Engineer: What is the target?

Analyst: It is protein N-terminal glutamine amidohydrolase from Laurasiatheria, possibly just one domain of it.

Engineer: The target sequence is: MEGDAPVAAAAHYQPASPPRDACVYNSCYCEENIWKLCEYIKNHDQYPLEECYAVFISNERKMIPIWKQQARPGDGPVIWDYHVVLLHVSSGGQSFIYDLDTVLPFPCPFDTYVEDAFKSDEDIHPQFRRKFRVIRADSYLKNFASDRSHMKDSSGNWREPPPSYPCIETGDSKMNLNDFISMDPEVGWGAVYSLPEFVHRFSSQNY

The starting design, a 74-residue minibinder, is: MSKKKKKKAKKELRKKLKELREGEEPDFEINVSLDPDLDEEIAELLIEVFELAWENGWGEHLDKPIIISEEEEE

In silico complex, binder last:
Amino acid sequence: MEGDAPVAAAAHYQPASPPRDACVYNSCYCEENIWKLCEYIKNHDQYPLEECYAVFISNERKMIPIWKQQARPGDGPVIWDYHVVLLHVSSGGQSFIYDLDTVLPFPCPFDTYVEDAFKSDEDIHPQFRRKFRVIRADSYLKNFASDRSHMKDSSGNWREPPPSYPCIETGDSKMNLNDFISMDPEVGWGAVYSLPEFVHRFSSQNY
Amino acid sequence: MSKKKKKKAKKELRKKLKELREGEEPDFEINVSLDPDLDEEIAELLIEVFELAWENGWGEHLDKPIIISEEEEE
Repeated sequence: MEGDAPVAAAAHYQPASPPRDACVYNSCYCEENIWKLCEYIKNHDQYPLEECYAVFISNERKMIPIWKQQARPGDGPVIWDYHVVLLHVSSGGQSFIYDLDTVLPFPCPFDTYVEDAFKSDEDIHPQFRRKFRVIRADSYLKNFASDRSHMKDSSGNWREPPPSYPCIETGDSKMNLNDFISMDPEVGWGAVYSLPEFVHRFSSQNY
Repeated sequence: MSKKKKKKAKKELRKKLKELREGEEPDFEINVSLDPDLDEEIAELLIEVFELAWENGWGEHLDKPIIISEEEEE
């Protein structure tokens, strides 16, 4: 006879996203990739959009290490100026990270992603420790705008090919990316967490 | 990190800074560990390299990642 019965909700989690290879993806436009993922989730109504958050990861120096990234074969980290992932806090008490640039599963269980991709701040020099701006997905869709000007060089040439779809605008803004990247809690939307606070708030729980 | 490896790392980072200031695209593989015992001067040089690379549009968001190769023990 099997031991304790498993938590059935955990065993039956269905992704909120399409298959990874069907997600909208433009290399180097992580904020827009996640915006489009939020848009998908809203339009497909499989989960309440209120269960999803956009997470901007950065720090004061815009120098954050993340492990298990496609751009870095092997065991070392990639240093991002910022990175954007989606967090799904499911009603069953499980949380998942959707990172389109990870070699970890897509989606990845929250605790696995924290352990393998972020590592403990105790093992990281203080200047490289990460902060997390967590923004409700509905607020992200309502407020985010980018004219992609940060992706043009001084001659006006694209540093990386832009997405094929029109720039994301709101009635109030054509460009506010820096208000999402900033880890100043008095600026922008959502709330800013240290890694221990982020883990404490969002780790998987059975409630 | 040995004194010899620290001296080599500092020299390499200063070279990358010079290339970045001159607008050149340096070879972005840096062999350091980011643990709390990281040499203070190396940490500041890394910060300057990354800040300037960001200003010049290099980094993971520009398909030219700055790759950290963590040091193996001697």

Where does it sit?

Analyst: Its second helix lies against target Arg61, Met63 and Phe128. One binder loop runs past target His125, another reaches Cys28 and Trp80, and a strand lies beside Pro77 and Ile79. All structures and mutation effects here are computed, not measured.

Engineer: What does W54R do in the binder's second helix?

Analyst: It is predicted to boost binding and becomes the baseline. Trp54 rested against target Lys62 and Asp81. Arg54 keeps the Asp81 contact and hydrogen-bonds to the Lys62 backbone, so a flexible, positive hydrogen-bond donor may suit this polar spot better than a bulky ring.

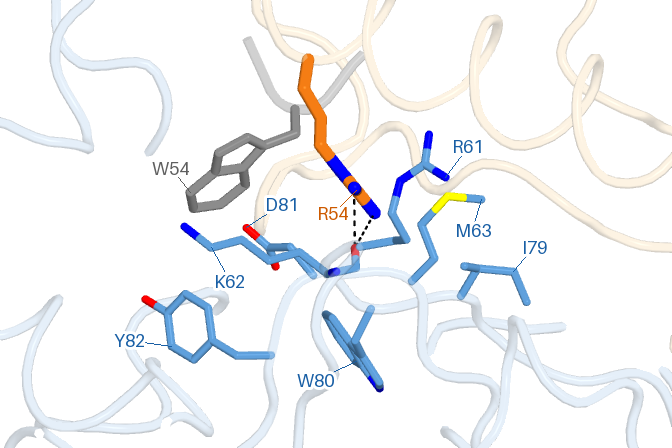
W54R near target Lys62 and Asp81, with the old side chain gray, the new one orange and target residues blue. Only one of the repeated predictions is pictured each time, with dashes for its possible hydrogen bonds; the discussion ignores those that don't recur across predictions.

Engineer: What about L34M/L62I/S69N?

Analyst: Predicted binding is weaker, so the baseline stays. Met34 adds target Ile79 to the leucine's contacts with Pro65 and Phe128, and Asn69 hydrogen-bonds to target Arg72 as serine did. Ile62 keeps target Arg159 but loses Glu160. That loss may matter, though the three effects can't be separated.

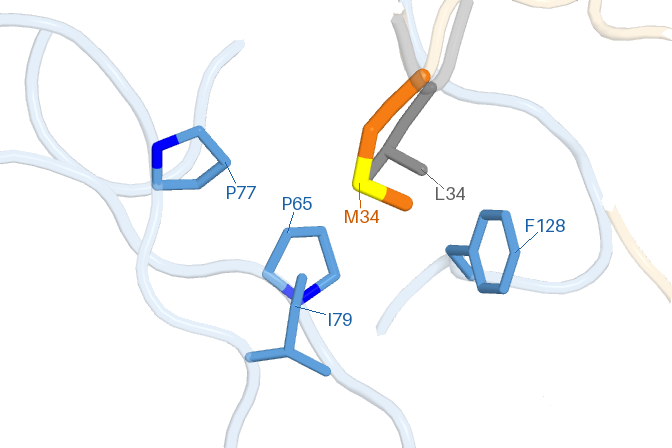
L34M beside target Pro65, Ile79 and Phe128.

Engineer: How does L46F/E51Y/I67T fare?

Analyst: It is computed to be strongly unfavorable and is dropped. Phe46 reaches target Met63 as well as Phe128, but Tyr51 trades a salt bridge with target Arg61 for a hydrogen bond to its backbone. The smaller Thr67 only grazes target Arg72, where isoleucine packed. Losing the charge pair and that packing plausibly outweighs the gains.

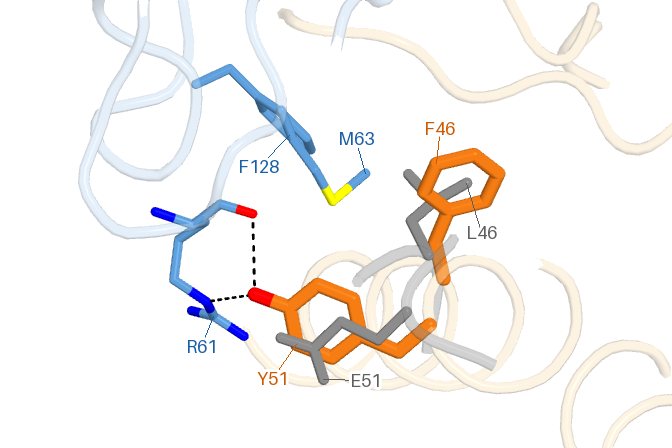
E51Y and L46F with target Arg61, Met63 and Phe128.

Engineer: And L62Q/S69N?

Analyst: Predicted binding is essentially unchanged, and the baseline stands. Leu62 lay against target Arg159 and Glu160. Gln62 instead settles among Cys30, Trp80 and His83, hydrogen-bonding to His83 and the Tyr82 backbone, while Asn69 retains the Arg72 bond. Binder His61 loses target Cys28 and Arg54 loses Asp81, so gains and losses may cancel.

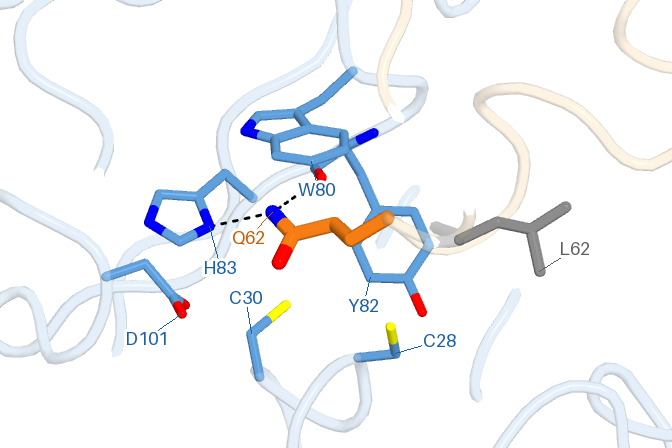
L62Q near target Cys30, Trp80, Tyr82 and His83, with the old binder overlaid on the new pose.

Engineer: What happens with the loop mutations P36Y/L38Y/H61L?

Analyst: They are expected to hurt badly and are discarded. Pro36 covered target Asp123 and Ile124, Leu38 touched His125, and His61 nestled against Cys28, Cys30, Trp80 and Tyr82 while hydrogen-bonding to Asp81. The variant cannot be placed reliably on the target, so there are no new contacts to interpret. Leucine cannot make histidine's side-chain hydrogen bonds, but the tyrosines could also be responsible.

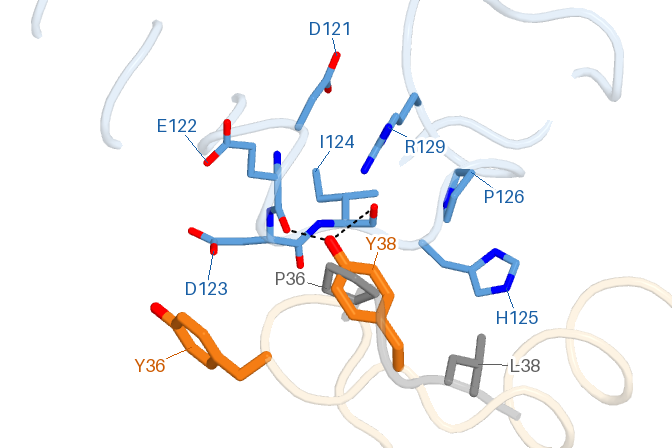
L38Y and P36Y near target Asp123, Ile124 and His125.

Engineer: Where does L34F/E51D/I67K come out?

Analyst: This variant is predicted to bind much more weakly, leaving the baseline in place. Phe34 keeps target Phe128 but exchanges Pro65 for Pro77 and Ile79, while binder Ile68 loses Pro77. Asp51 preserves the Arg61 salt bridge, and Lys67 still lies against target Arg72. Crowding by the ring or repulsion between those positive side chains might contribute.

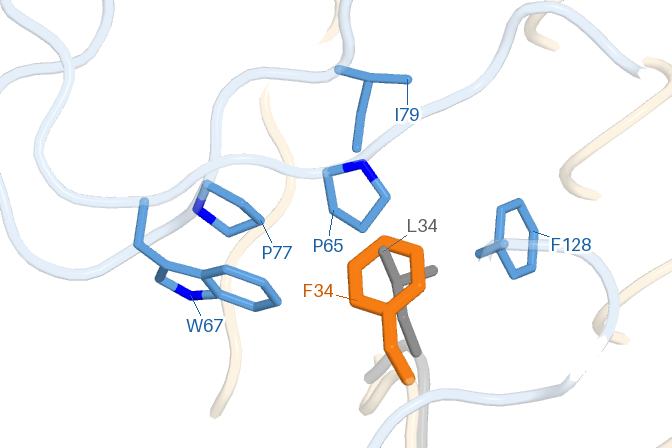
L34F among target Pro65, Pro77, Ile79 and Phe128.

Engineer: What is the effect of E51S/R54K/L62E?

Analyst: It is predicted to diminish binding and is not kept. Ser51 gives up the salt bridge to target Arg61, Lys54 lacks the arginine's hydrogen bond to the Lys62 backbone, and Glu62 only brushes Cys28 and Glu160, where leucine rested on Arg159 and Glu160. All three positions lose contact, so the cost may be shared.

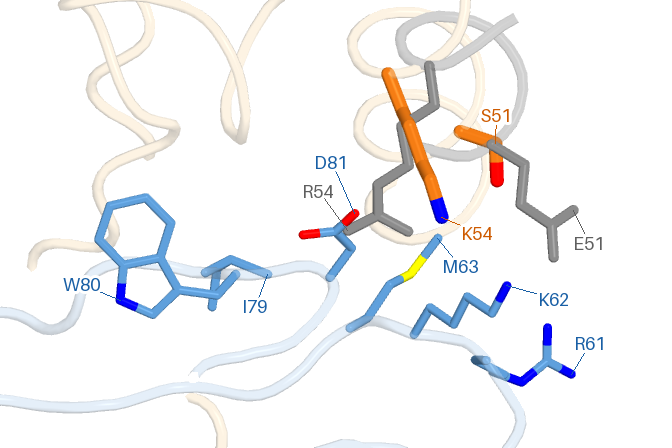
R54K and E51S facing target Arg61, Lys62, Met63 and Asp81.

Engineer: What about G59V/E60G/S69N?

Analyst: The combination is computed to be favorable and joins Arg54 in the baseline. Glu60 held a negative charge close to target Asp81. Glycine removes it, and binder His61 gains a hydrogen bond to Asp81 involving the backbone. Position 59 makes no lasting contact either way, and Asn69 keeps the Arg72 bond. Relieved repulsion is a likely explanation, though E60G is not tested alone.

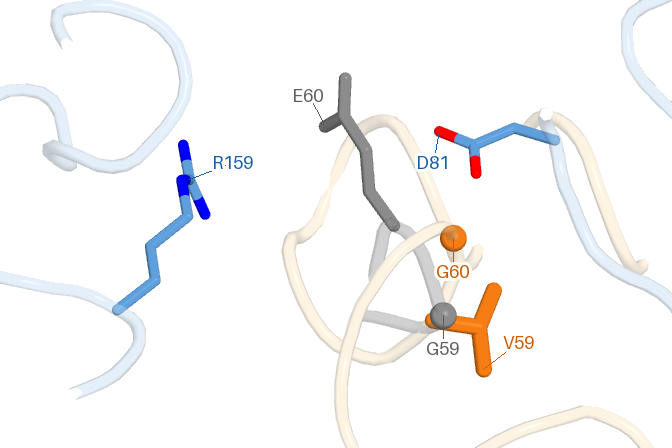
E60G and G59V near target Asp81 and Arg159.

Engineer: How does P36H/L38M/H61W compare?

Analyst: Predicted binding is weaker, so none of it carries forward. His36 gains a backbone hydrogen bond with target Asp123 but loses Ile124, and Met38 adds Phe128 to His125. His61 packed on target Cys28, Cys30 and Tyr82 and hydrogen-bonded to Asp81 and Tyr82, whereas Trp61 makes only glancing contacts. The larger ring may not fit this pocket.

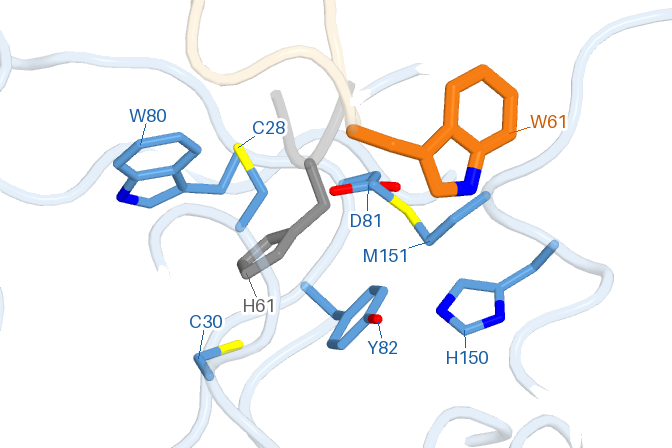
H61W near target Cys28, Asp81, Tyr82 and His150.

Engineer: And L62Q/I67E?

Analyst: The pair is expected to hurt and is set aside. Gln62 leaves target Arg159 and Glu160 for Cys28, Cys30 and Trp80, with a hydrogen bond to His83. Glu67 adds a salt bridge to its packing on target Arg72. Elsewhere, binder Arg54 loses its bond to the Arg61 backbone and Ile66 slips off Ile79. Since L62Q appeared neutral alongside S69N, suspicion falls on Glu67 despite the charge pair.

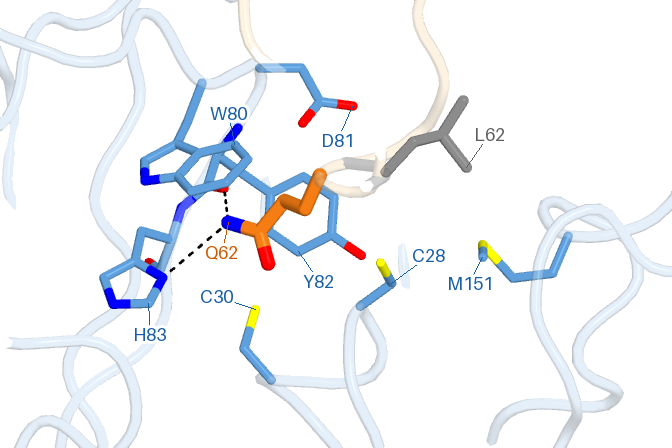
L62Q beside target Cys28, Cys30, Trp80 and His83.

Engineer: What does A43L/L62Q/D63F do?

Analyst: This variant is predicted to bind more tightly and is the new baseline. Ala43, in the second helix, hardly reached target His125 and Phe128, whereas Leu43 packs on both and on Gln127. Phe63 removes a negative charge beside target Glu160 and lies against Cys28, Arg159 and Glu160. Gln62 moves into the Trp80 pocket, hydrogen-bonding to Asp81, Tyr82 and His83. Fuller packing and less repulsion could both contribute.

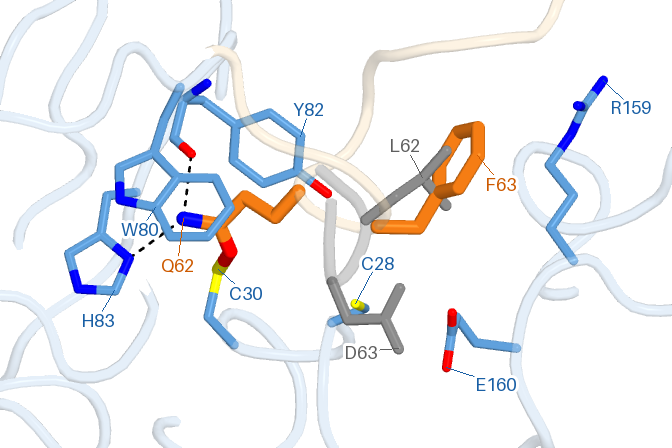
L62Q and D63F with target Cys28, Trp80, His83, Arg159 and Glu160.

Engineer: What about I67M by itself, in the binder's strand?

Analyst: It is computed to be about neutral, so Ile67 stays. Methionine lies against target Arg72 just as isoleucine does, suggesting that either nonpolar chain can cover the arginine's hydrocarbon portion.

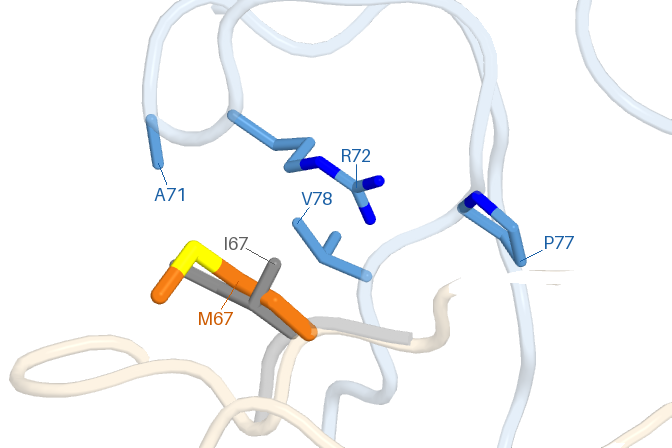
I67M next to target Ala71 and Arg72.

Engineer: How does L38H/Q62H/I67D turn out?

Analyst: Predicted binding is far weaker, and the baseline holds. His38 loses the leucine's hold on target His125. His62 gives up the glutamine's bonds to Asp81 and His83, bonding to Tyr82 and leaning toward His150 and Met151. Asp67 forms a salt bridge with target Arg72, but again an acid here accompanies a predicted loss, for which any of the three could be responsible.

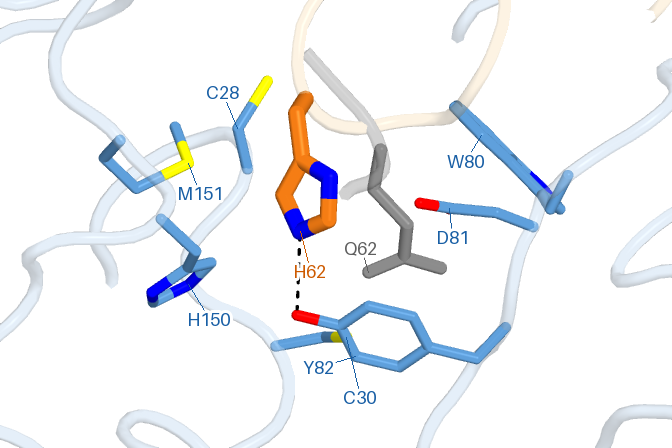
Q62H near target Asp81, Tyr82, His150 and Met151.

Engineer: And the strand mutations I66T/I67F?

Analyst: They are computed to be unfavorable and are left out. Thr66 keeps the isoleucine's packing and backbone pairing with target Ile79, while Phe67 spreads from Arg72 onto Ala71 and Val78. The local contacts don't explain the outcome. Farther away, binder Gln62 loses target His83 and Phe63 loses Cys28, which may reflect a shifted loop.

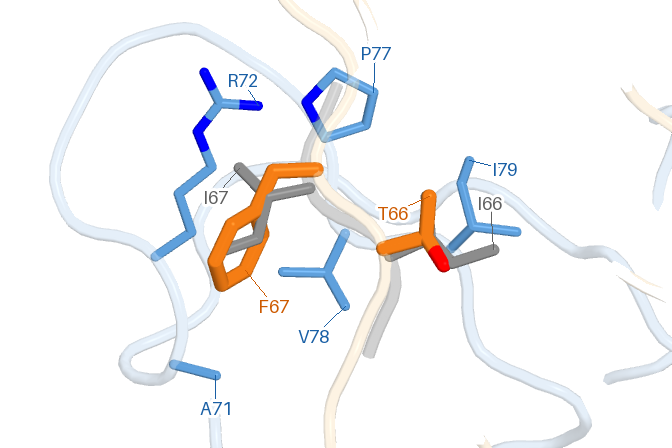
I67F and I66T along target Ala71, Arg72, Val78 and Ile79.

Engineer: What comes of D35E/F63K?

Analyst: It is expected to help and becomes the baseline. Glu35, like the aspartate, only skims target Asp123, Ile124 and His125. Lys63 gives up the phenylalanine's packing and barely reaches Cys28 and Glu160, though its charge may complement that glutamate. Binder His61 gains target Cys30 and Trp80 as Gln62 leaves them, and Asn56 gains a hydrogen bond with Arg159. This rearrangement might matter more than either new side chain's contacts.

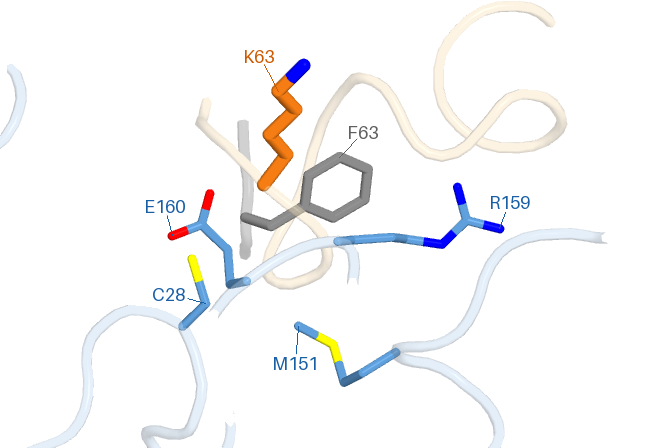
F63K near target Cys28, Arg159 and Glu160.

Engineer: Which design is best overall?

Analyst: That last variant, which carries D35E/A43L/W54R/G59V/E60G/L62Q/D63K/S69N relative to the start. It has a confidently modelled interface and is predicted to bind much more tightly than the starting design.

Its sequence is: MSKKKKKKAKKELRKKLKELREGEEPDFEINVSLEPDLDEEILELLIEVFELARENGWVGHQKKPIIINEEEEE

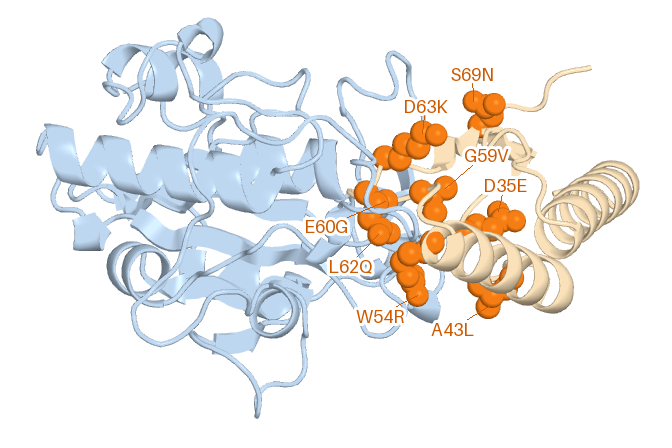
The final complex, with the target pale blue, the binder pale orange and side chains that differ from the start as orange spheres.

Engineer: So what does this target want from a binder?

Analyst: The predictions favor nonpolar side chains over target Met63, Ile79, His125 and Phe128, supplied by binder Leu34, Leu38, Leu43, Leu46, Ile47 and Phe50. Beside them, Glu51 pairs with target Arg61, and Arg54 hydrogen-bonds to the Arg61 and Lys62 backbone.

They also favor hydrogen-bonding side chains in the following loop. Binder His61 fills the pocket at target Cys30, Trp80, Tyr82 and His83, while Gln62 ends up bonded to the His150 backbone. In the strand, Ile66 and Ile68 pair with the backbone of target Ile79 and Pro77, and isoleucine or methionine at 67 covers Arg72.

The predictions disfavor acids at binder positions 60 and 63, near target Asp81 and Glu160, as well as charged residues at 67, leucine or tryptophan at 61, and replacing Leu34, Leu38 or Glu51. Those cautions come from combined mutations, so they are less certain than the predicted benefit of arginine over tryptophan at 54.